# Fitting a helical minibinder to the strands of Cas5

Exposed β-strands pose a mixed chemical problem. Their free backbone groups need hydrogen-bond partners, while the hydrophobic side chains beside them favor a nonpolar cover, and a helical binder must supply both mostly through its side chains. Here the strands belong to the CRISPR-associated protein Cas5/DevS, subtype MYXAN, from Leptospira interrogans, and the binder has 69 residues.

Target sequence: MDPLILYYEIPIASFRPYQSREYQDSYPVPPPSTLIGMSLSLCGLSMDHRKFFSSCEMCSAVADSNPARSTVLRRMRRLGDSGRDPKQRRPEYQELVTGIRGIVAYRGLPAELAKPMKTVLTTPEKIIRYGGLSLGESSFLVDVIRLFELPDTTQSNWSWLIPDMKGSLDLPVWIDINSSSLTSKMRFSFQSAEGIPENAWFKLRPS

Starting binder: MTIAEQYLAELQELLDEAGDEEEARQNIENTEELVRNLRRAGMLTPSAQGFVDGYVQEFIDYIEALRRQ

Predicted complex (target, then binder):
Amino acid sequence: MDPLILYYEIPIASFRPYQSREYQDSYPVPPPSTLIGMSLSLCGLSMDHRKFFSSCEMCSAVADSNPARSTVLRRMRRLGDSGRDPKQRRPEYQELVTGIRGIVAYRGLPAELAKPMKTVLTTPEKIIRYGGLSLGESSFLVDVIRLFELPDTTQSNWSWLIPDMKGSLDLPVWIDINSSSLTSKMRFSFQSAEGIPENAWFKLRPS
Amino acid sequence: MTIAEQYLAELQELLDEAGDEEEARQNIENTEELVRNLRRAGMLTPSAQGFVDGYVQEFIDYIEALRRQ
């Protein structure tokens, strides 16, 4: 079965670790879990539909594995504080990444997801609806999302996330809202290629 | 409210957390760096520019409110 490939652009993002109580550095790329959420939101589907991704393979890539970073200084309200006096809050830095161009691809996606996804992406007026995460988790602004084919005539190389136990990048691939013990992470390294490397494909955690 | 509007609202909350004028000015400077990064990436789109302009205006309003006290 041919893969379903999405191209996306995220100008501004903060990809935060799951269960962070305080601000931390952003991941340099959207984690697989974030890309799943984005794909569901595109179709107007709830996170309950995440389980349909457990039957397929997924991979992703970015145009630049080292995006530009910037920070803002914010005062976070501490748990238990009144919060009415800004000087009582503790200052924290929040890291933002900018200029993300990326690909997410699915192989073996069930029709319950594949059909709505293709329908929405072939009717451009419906693409206005973008996915995002709630406060306290990853936050991002999606400007572009569309169906895509490889190889791309305008971008000769992509930095693919390759599952790699020795990889420096440890990303959440599955987040279970009901049970944090079912949340899983996977380590990745980057590999440059024009098309999808066979070793880029991985299966999501089965339910 | 759309998911994009929710995301913008969440980012805009960063502006209302400045604790004093120095923090607000620092956030304006950091926002200017964000604009430079977006321009370098070729992603200073109308939606991104509008978002950034809102951030800067919120901090300017905050500083002006402090000076009226």

Every structure described here, and every gain, loss or lack of change in binding, is a computational estimate rather than a measurement.

In the starting model, binder helix 2 runs along target residues A68 to R75 and reaches across to P11, I12, L96 and T98. The binder's following loop meets target R101 and D143, and helices 1 and 3 add further contacts. Each trial edits the running best, initially the starting design, and is compared with it. Edited positions always belong to the binder.

## The helix 1 flank

Trial 1 changes Y to F at position 7, and predicted affinity falls. The tyrosine rests against target S139 and L141, whereas the phenylalanine meets I12 in a shifted pose. Binder N37 also loses its hydrogen bond to the target R69 backbone, and binder L38 leaves target T98. The hydroxyl may help set how the whole binder sits.

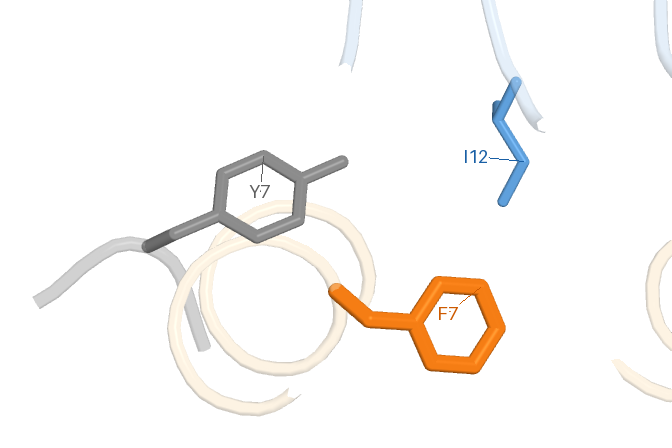
Y to F at position 7 near target I12, with the old binder laid onto the new pose, the old side chain gray, the new one orange and the target blue. Throughout, dashed lines are the polar contacts of just the one model drawn; the description keeps to bonds found in a majority of the models.

## Helix 2 and the loop beyond it

In trial 2, N to R at position 37 is expected to reduce affinity greatly. This helix 2 asparagine lies against target A68 and T98 and hydrogen-bonds to the R69 backbone, a natural job for a short amide. With arginine, the binder cannot be placed reliably, perhaps because the side chain is too long to make that bond from the same spot.

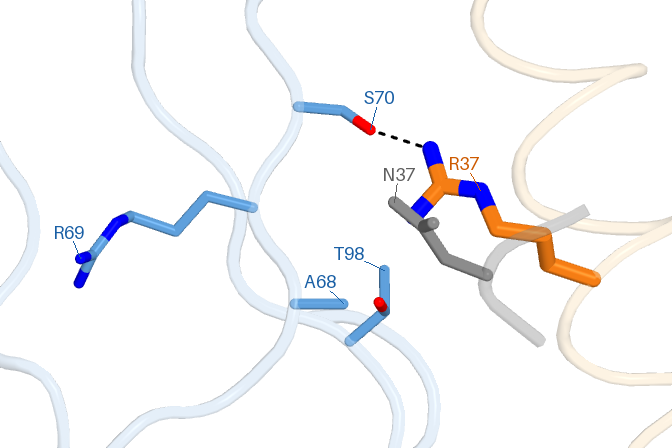
N to R at position 37, with target A68, R69, S70 and T98.

Trial 3 moves into the loop with M to N at position 43, and computed binding goes down. Methionine spreads over target E9, P11, G99 and R101, where even the charged residues offer nonpolar carbon chains. The variant's placement is uncertain, but a short polar amide would plausibly cover that surface less well.

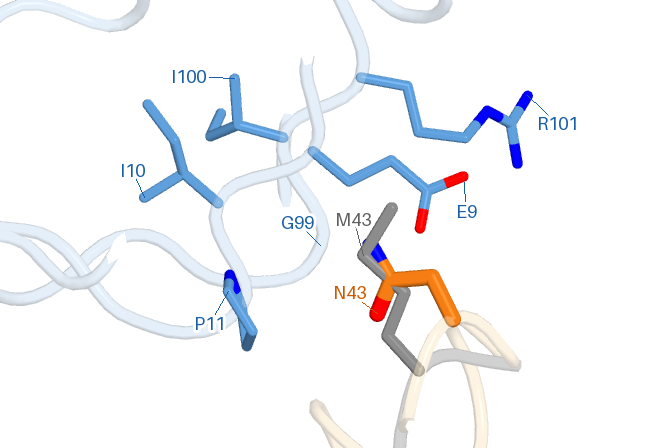
M to N at position 43, among target E9, P11, G99 and R101.

L to W at position 38, in trial 4, is predicted to diminish binding. Late in helix 2, the leucine sits against target P11, I12 and T98. Tryptophan is also hydrophobic, yet yields no dependable model of the complex, which suggests that this patch selects for shape too.

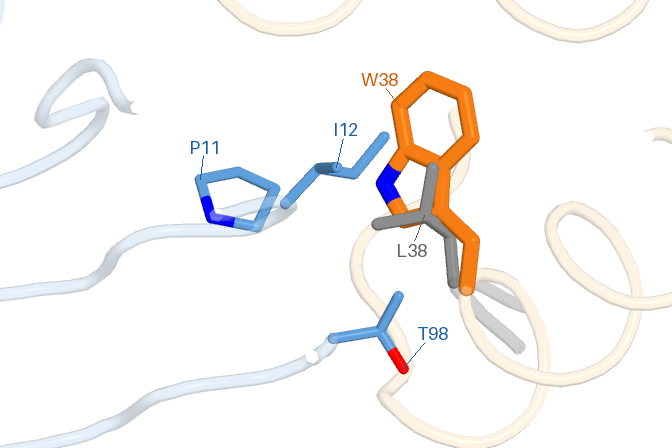
L to W at position 38, beside target P11, I12 and T98.

Trial 5 changes L to R at position 38, and predicted affinity falls steeply. Again the new contacts cannot be assigned. Arginine would bring both extra length and a charge to the largely nonpolar patch that leucine covers, which may explain the heavier penalty.

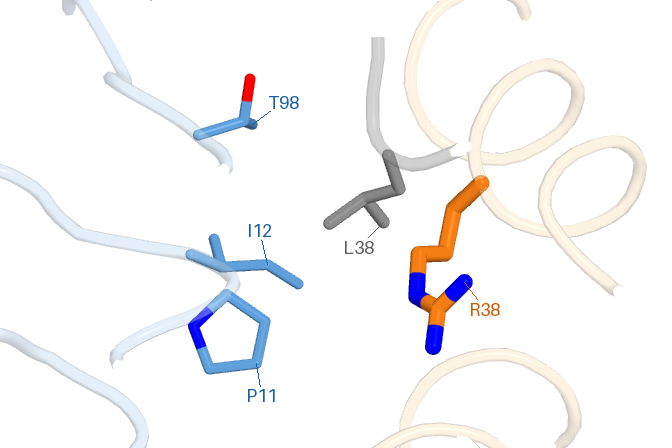
L to R at position 38, laid onto the earlier design's pose, with target P11, I12 and T98.

With L to F at position 38 in trial 6, computed binding goes down. Phenylalanine is closer to leucine in size, but the pose is still unresolved. All three replacements are consistent with target P11, I12 and T98 preferring a compact aliphatic partner.

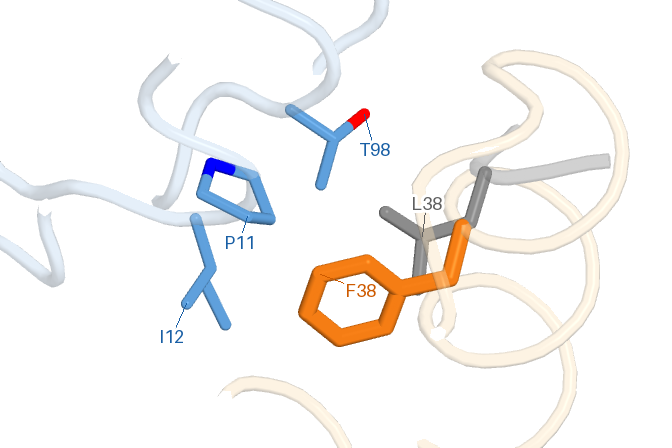
L to F at position 38, next to target P11, I12 and T98.

Trial 7, M to W at position 43, is expected to reduce affinity. The model gives no trustworthy placement for this variant. A flexible methionine can follow the surface from target E9 to R101, and a rigid indole may be unable to do so as closely.

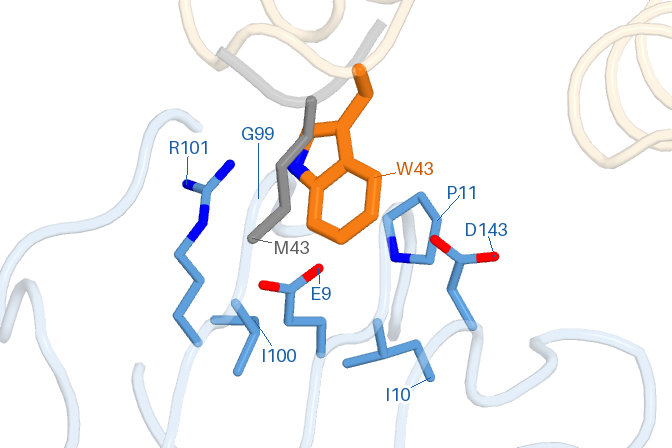
M to W at position 43, with target E9, P11, G99, R101 and D143.

In trial 8, N to F at position 37 sends predicted affinity sharply down. The binding geometry is uncertain, but a phenyl ring cannot replace the amide's hydrogen bond to the target R69 backbone. Like arginine, it may also be too large for the space by A68 and T98.

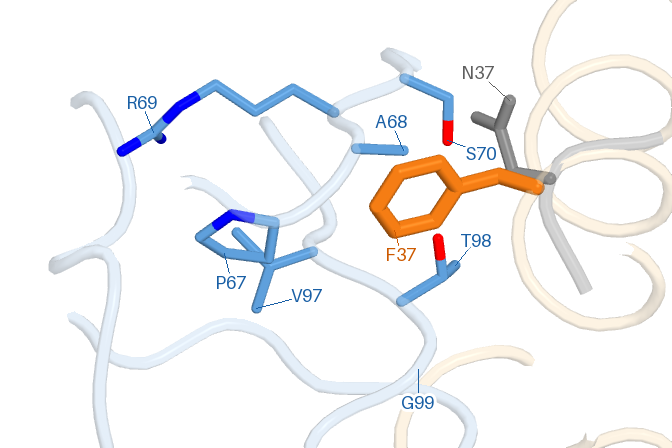
N to F at position 37, laid onto the earlier design's pose, near target A68, R69, S70 and T98.

Trial 9 changes L to H at position 34 and is predicted to diminish binding greatly. From the middle of helix 2, the leucine touches target I12 and L96. The variant has no well-defined pose, and a likely reason is the cost of stripping water from a polar ring to set it against hydrocarbon.

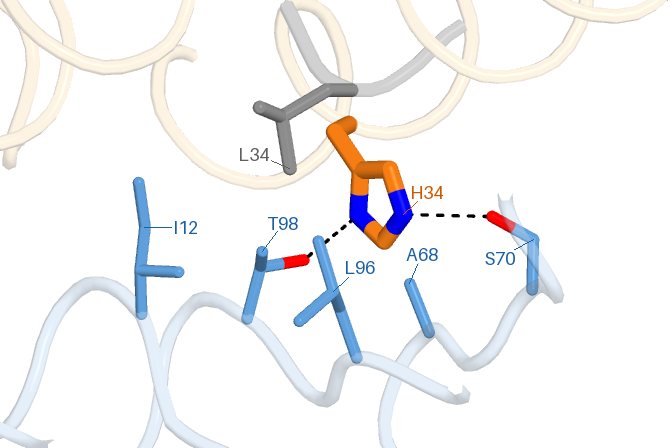
L to H at position 34, with target I12, S70, L96 and T98.

Trial 10 combines Y to W at position 7 with N to Y at position 37, and computed binding drops a long way. The original residues engage separate areas, around target L141 and R69, and neither new ring can be located with confidence. The result resembles the earlier edits at position 37, but the tryptophan's share is unknown. The starting design remains the running best.

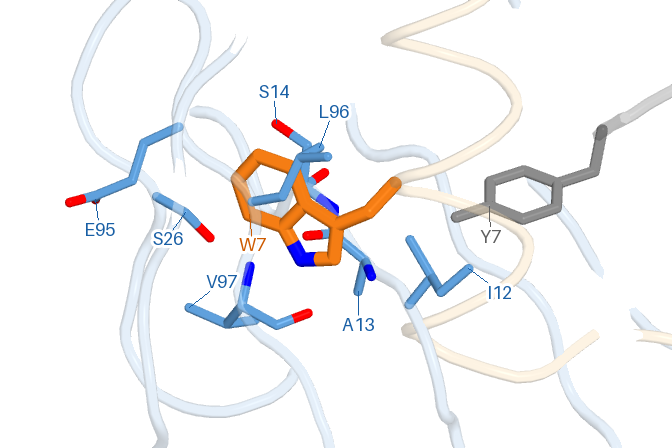
Y to W at position 7, laid onto the earlier design's pose, near target I12, A13, S14 and L96.

## The margins of the interface

In trial 11, A to L at position 24 is expected to enhance affinity. Neither side chain at this helix 2 position holds a steady target contact, but the pose shifts. Binder L34 now touches target S70, binder N37 hydrogen-bonds to that serine, and binder Y55 bonds to the target L73 backbone. Binder L14 and E33 lose contact with target R74 and S70, respectively. The benefit seems to come indirectly, through reseating, and L24 is carried forward.

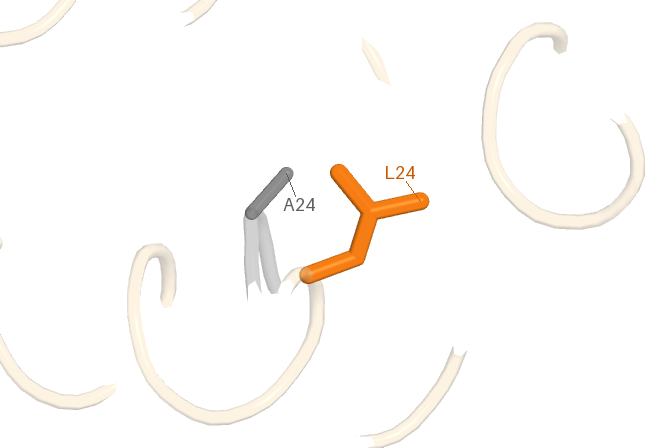
A to L at position 24, with no target residue close enough to draw.

Trial 12 pairs E to R at position 29 with G to E at position 42, and predicted affinity rises. Position 29, in helix 2, has no persistent target contact in either form, and loop position 42 only grazes target R101 before and after. Binder N27 picks up a hydrogen bond to the target L73 backbone. Meanwhile binder E23 loses its contact with target L73 and its salt bridge to R75, and binder Y62 loses a hydrogen bond to that arginine. These changes do not clearly explain the gain or credit either edit. Both join the running best.

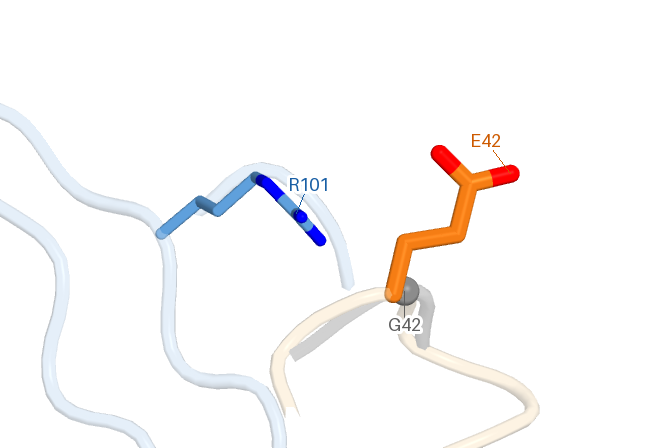
G to E at position 42, beside target R101.

E to M at position 32, in trial 13, is predicted to boost binding. Neither residue at this helix 2 site engages the target steadily. Elsewhere, binder L24 comes against target M76, while binder A48 and Y55 lose contact with target P11 and R74, respectively. The new nonpolar contact may help, as may methionine's liking for helices, but the cause is unclear. M32 is kept alongside L24, R29 and E42.

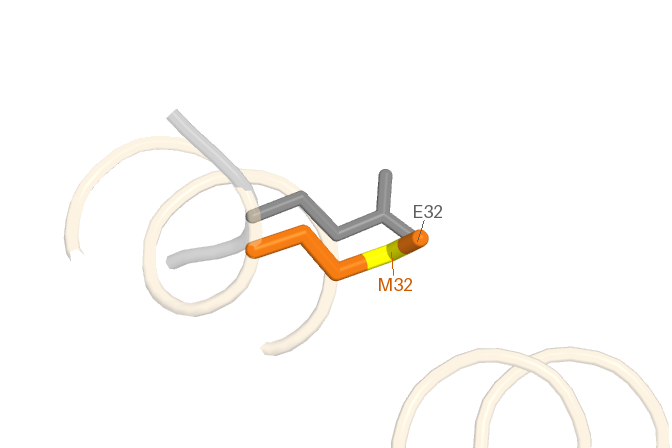
E to M at position 32, with no target residue near enough to show.

## The polar contacts at either end

Trial 14 changes E to R at position 23 and S to F at position 47, and computed binding goes down. In the running best, binder E23 lies against target L73 and forms a salt bridge with R89, whereas arginine only brushes L73 and P91. In helix 3, phenylalanine trades the serine's hydrogen bond to target D143 for contact with L141. Binder N27 also gains contact with target M76. The added packing apparently fails to repay the lost polar pairings, though either edit could be responsible.

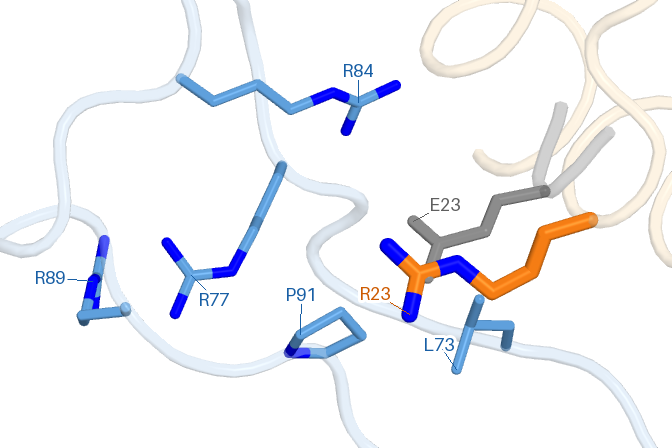
E to R at position 23, with target L73, R77, R84, R89 and P91.

## The surface around target T98 and G99

Trial 15 joins L to H at position 34 with N to E at position 37, and predicted affinity falls sharply. Histidine keeps the leucine's contact with target L96 and adds a hydrogen bond to S70. Glutamate retains only target A68, giving up T98 and the R69 backbone bond, and binder F51 comes off target L96. Unlike an amide, a carboxylate cannot donate a hydrogen bond, which may matter here. However, histidine alone is already very costly in trial 9, so glutamate's part is uncertain.

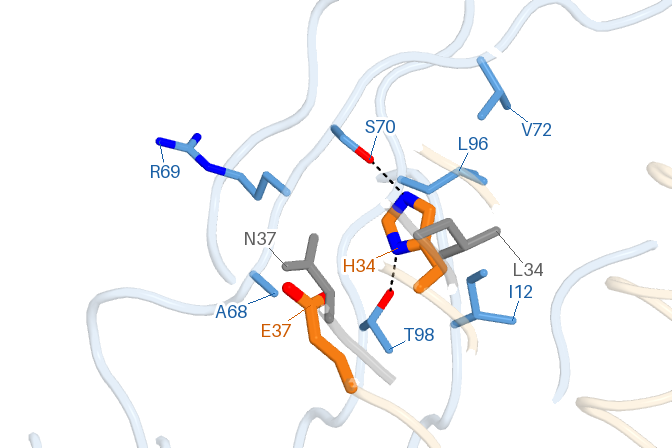
L to H at position 34 and N to E at position 37, with target A68, R69, S70, L96 and T98.

Trial 16 applies M to W at position 43 to the present running best, where it is expected to reduce affinity greatly. Tryptophan touches the same target residues as methionine: E9, P11, G99 and R101. Yet binder N37 loses target T98, binder L38 loses target P11, and the backbone of binder A41 no longer bonds to target R101. The larger ring appears to fit only by lifting its neighbors away.

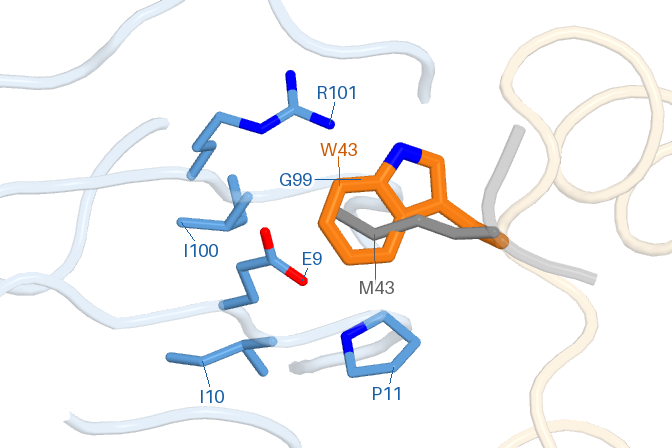
M to W at position 43, among target E9, P11, G99 and R101.

## The strand edge at target L73

In trial 17, N to M at position 27 leaves predicted affinity about the same. This helix 2 asparagine touches target L73 and hydrogen-bonds to its backbone. Methionine gives up the bond but lies against both L73 and M76, so nonpolar contact may offset the loss. The edit is not kept.

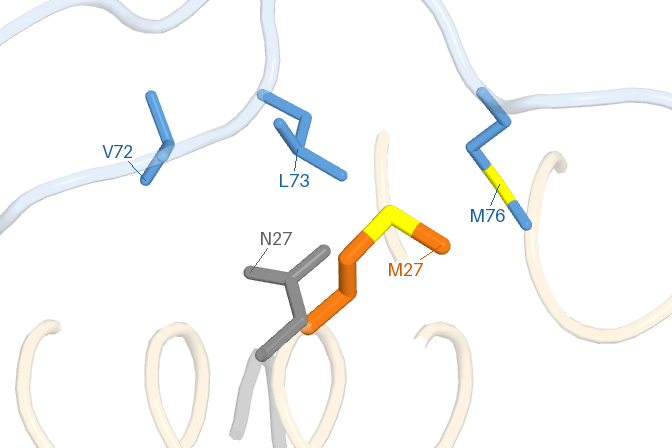
N to M at position 27, with target V72, L73 and M76.

Trial 18 combines N to E at position 27 with E to Q at position 58, and computed binding is essentially unchanged. Glutamate preserves the contact and backbone bond with target L73 while adding V72 and M76. In helix 3, glutamine reaches target M76 from a position that previously has no steady partner. The extra contacts bring no evident net benefit, and neither edit is carried forward.

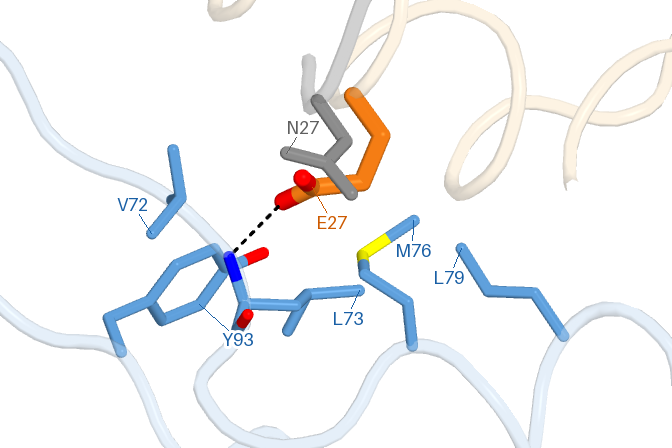
N to E at position 27, with target V72, L73, M76, L79 and Y93.

## The whole interface

The best design overall comes from trial 13. It carries A to L at position 24, E to R at position 29, E to M at position 32 and G to E at position 42. Its interface is modelled with confidence, and its predicted binding is far better than that of the start.

Final binder: MTIAEQYLAELQELLDEAGDEEELRQNIRNTMELVRNLRRAEMLTPSAQGFVDGYVQEFIDYIEALRRQ

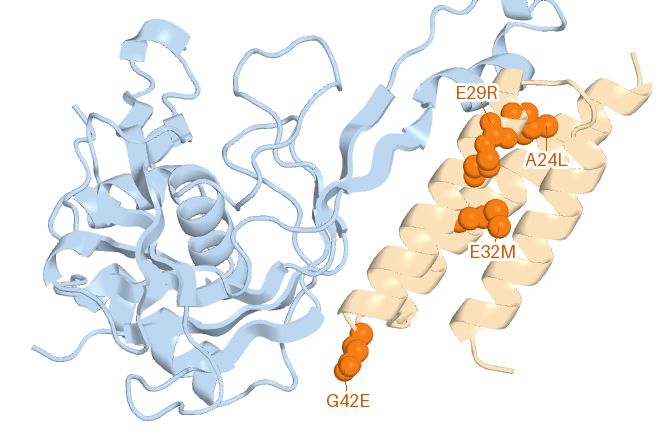
The final complex, with the target pale blue, the binder pale orange and the side chains that differ from the start as orange spheres.

The predictions favor a binder with leucine at position 34 against target L96, leucine at 38 over target P11, I12 and T98, a short amide at 37 for the target R69 backbone, and flexible methionine at 43. Tyrosine is preferred to phenylalanine at 7. Around this core, the favored model pairs binder N30 with the target T71 backbone, binder E23 with target R89, and binder T45 and S47 with target D143, though none of these is tested alone. Position 27 is more tolerant.

The predictions argue against aromatic or charged replacements at 37 and 38, histidine at 34, and either a short amide or a bulky ring at 43. They favor keeping that core intact and editing its margins, where the computed gains come from positions that start with little or no direct contact with the target.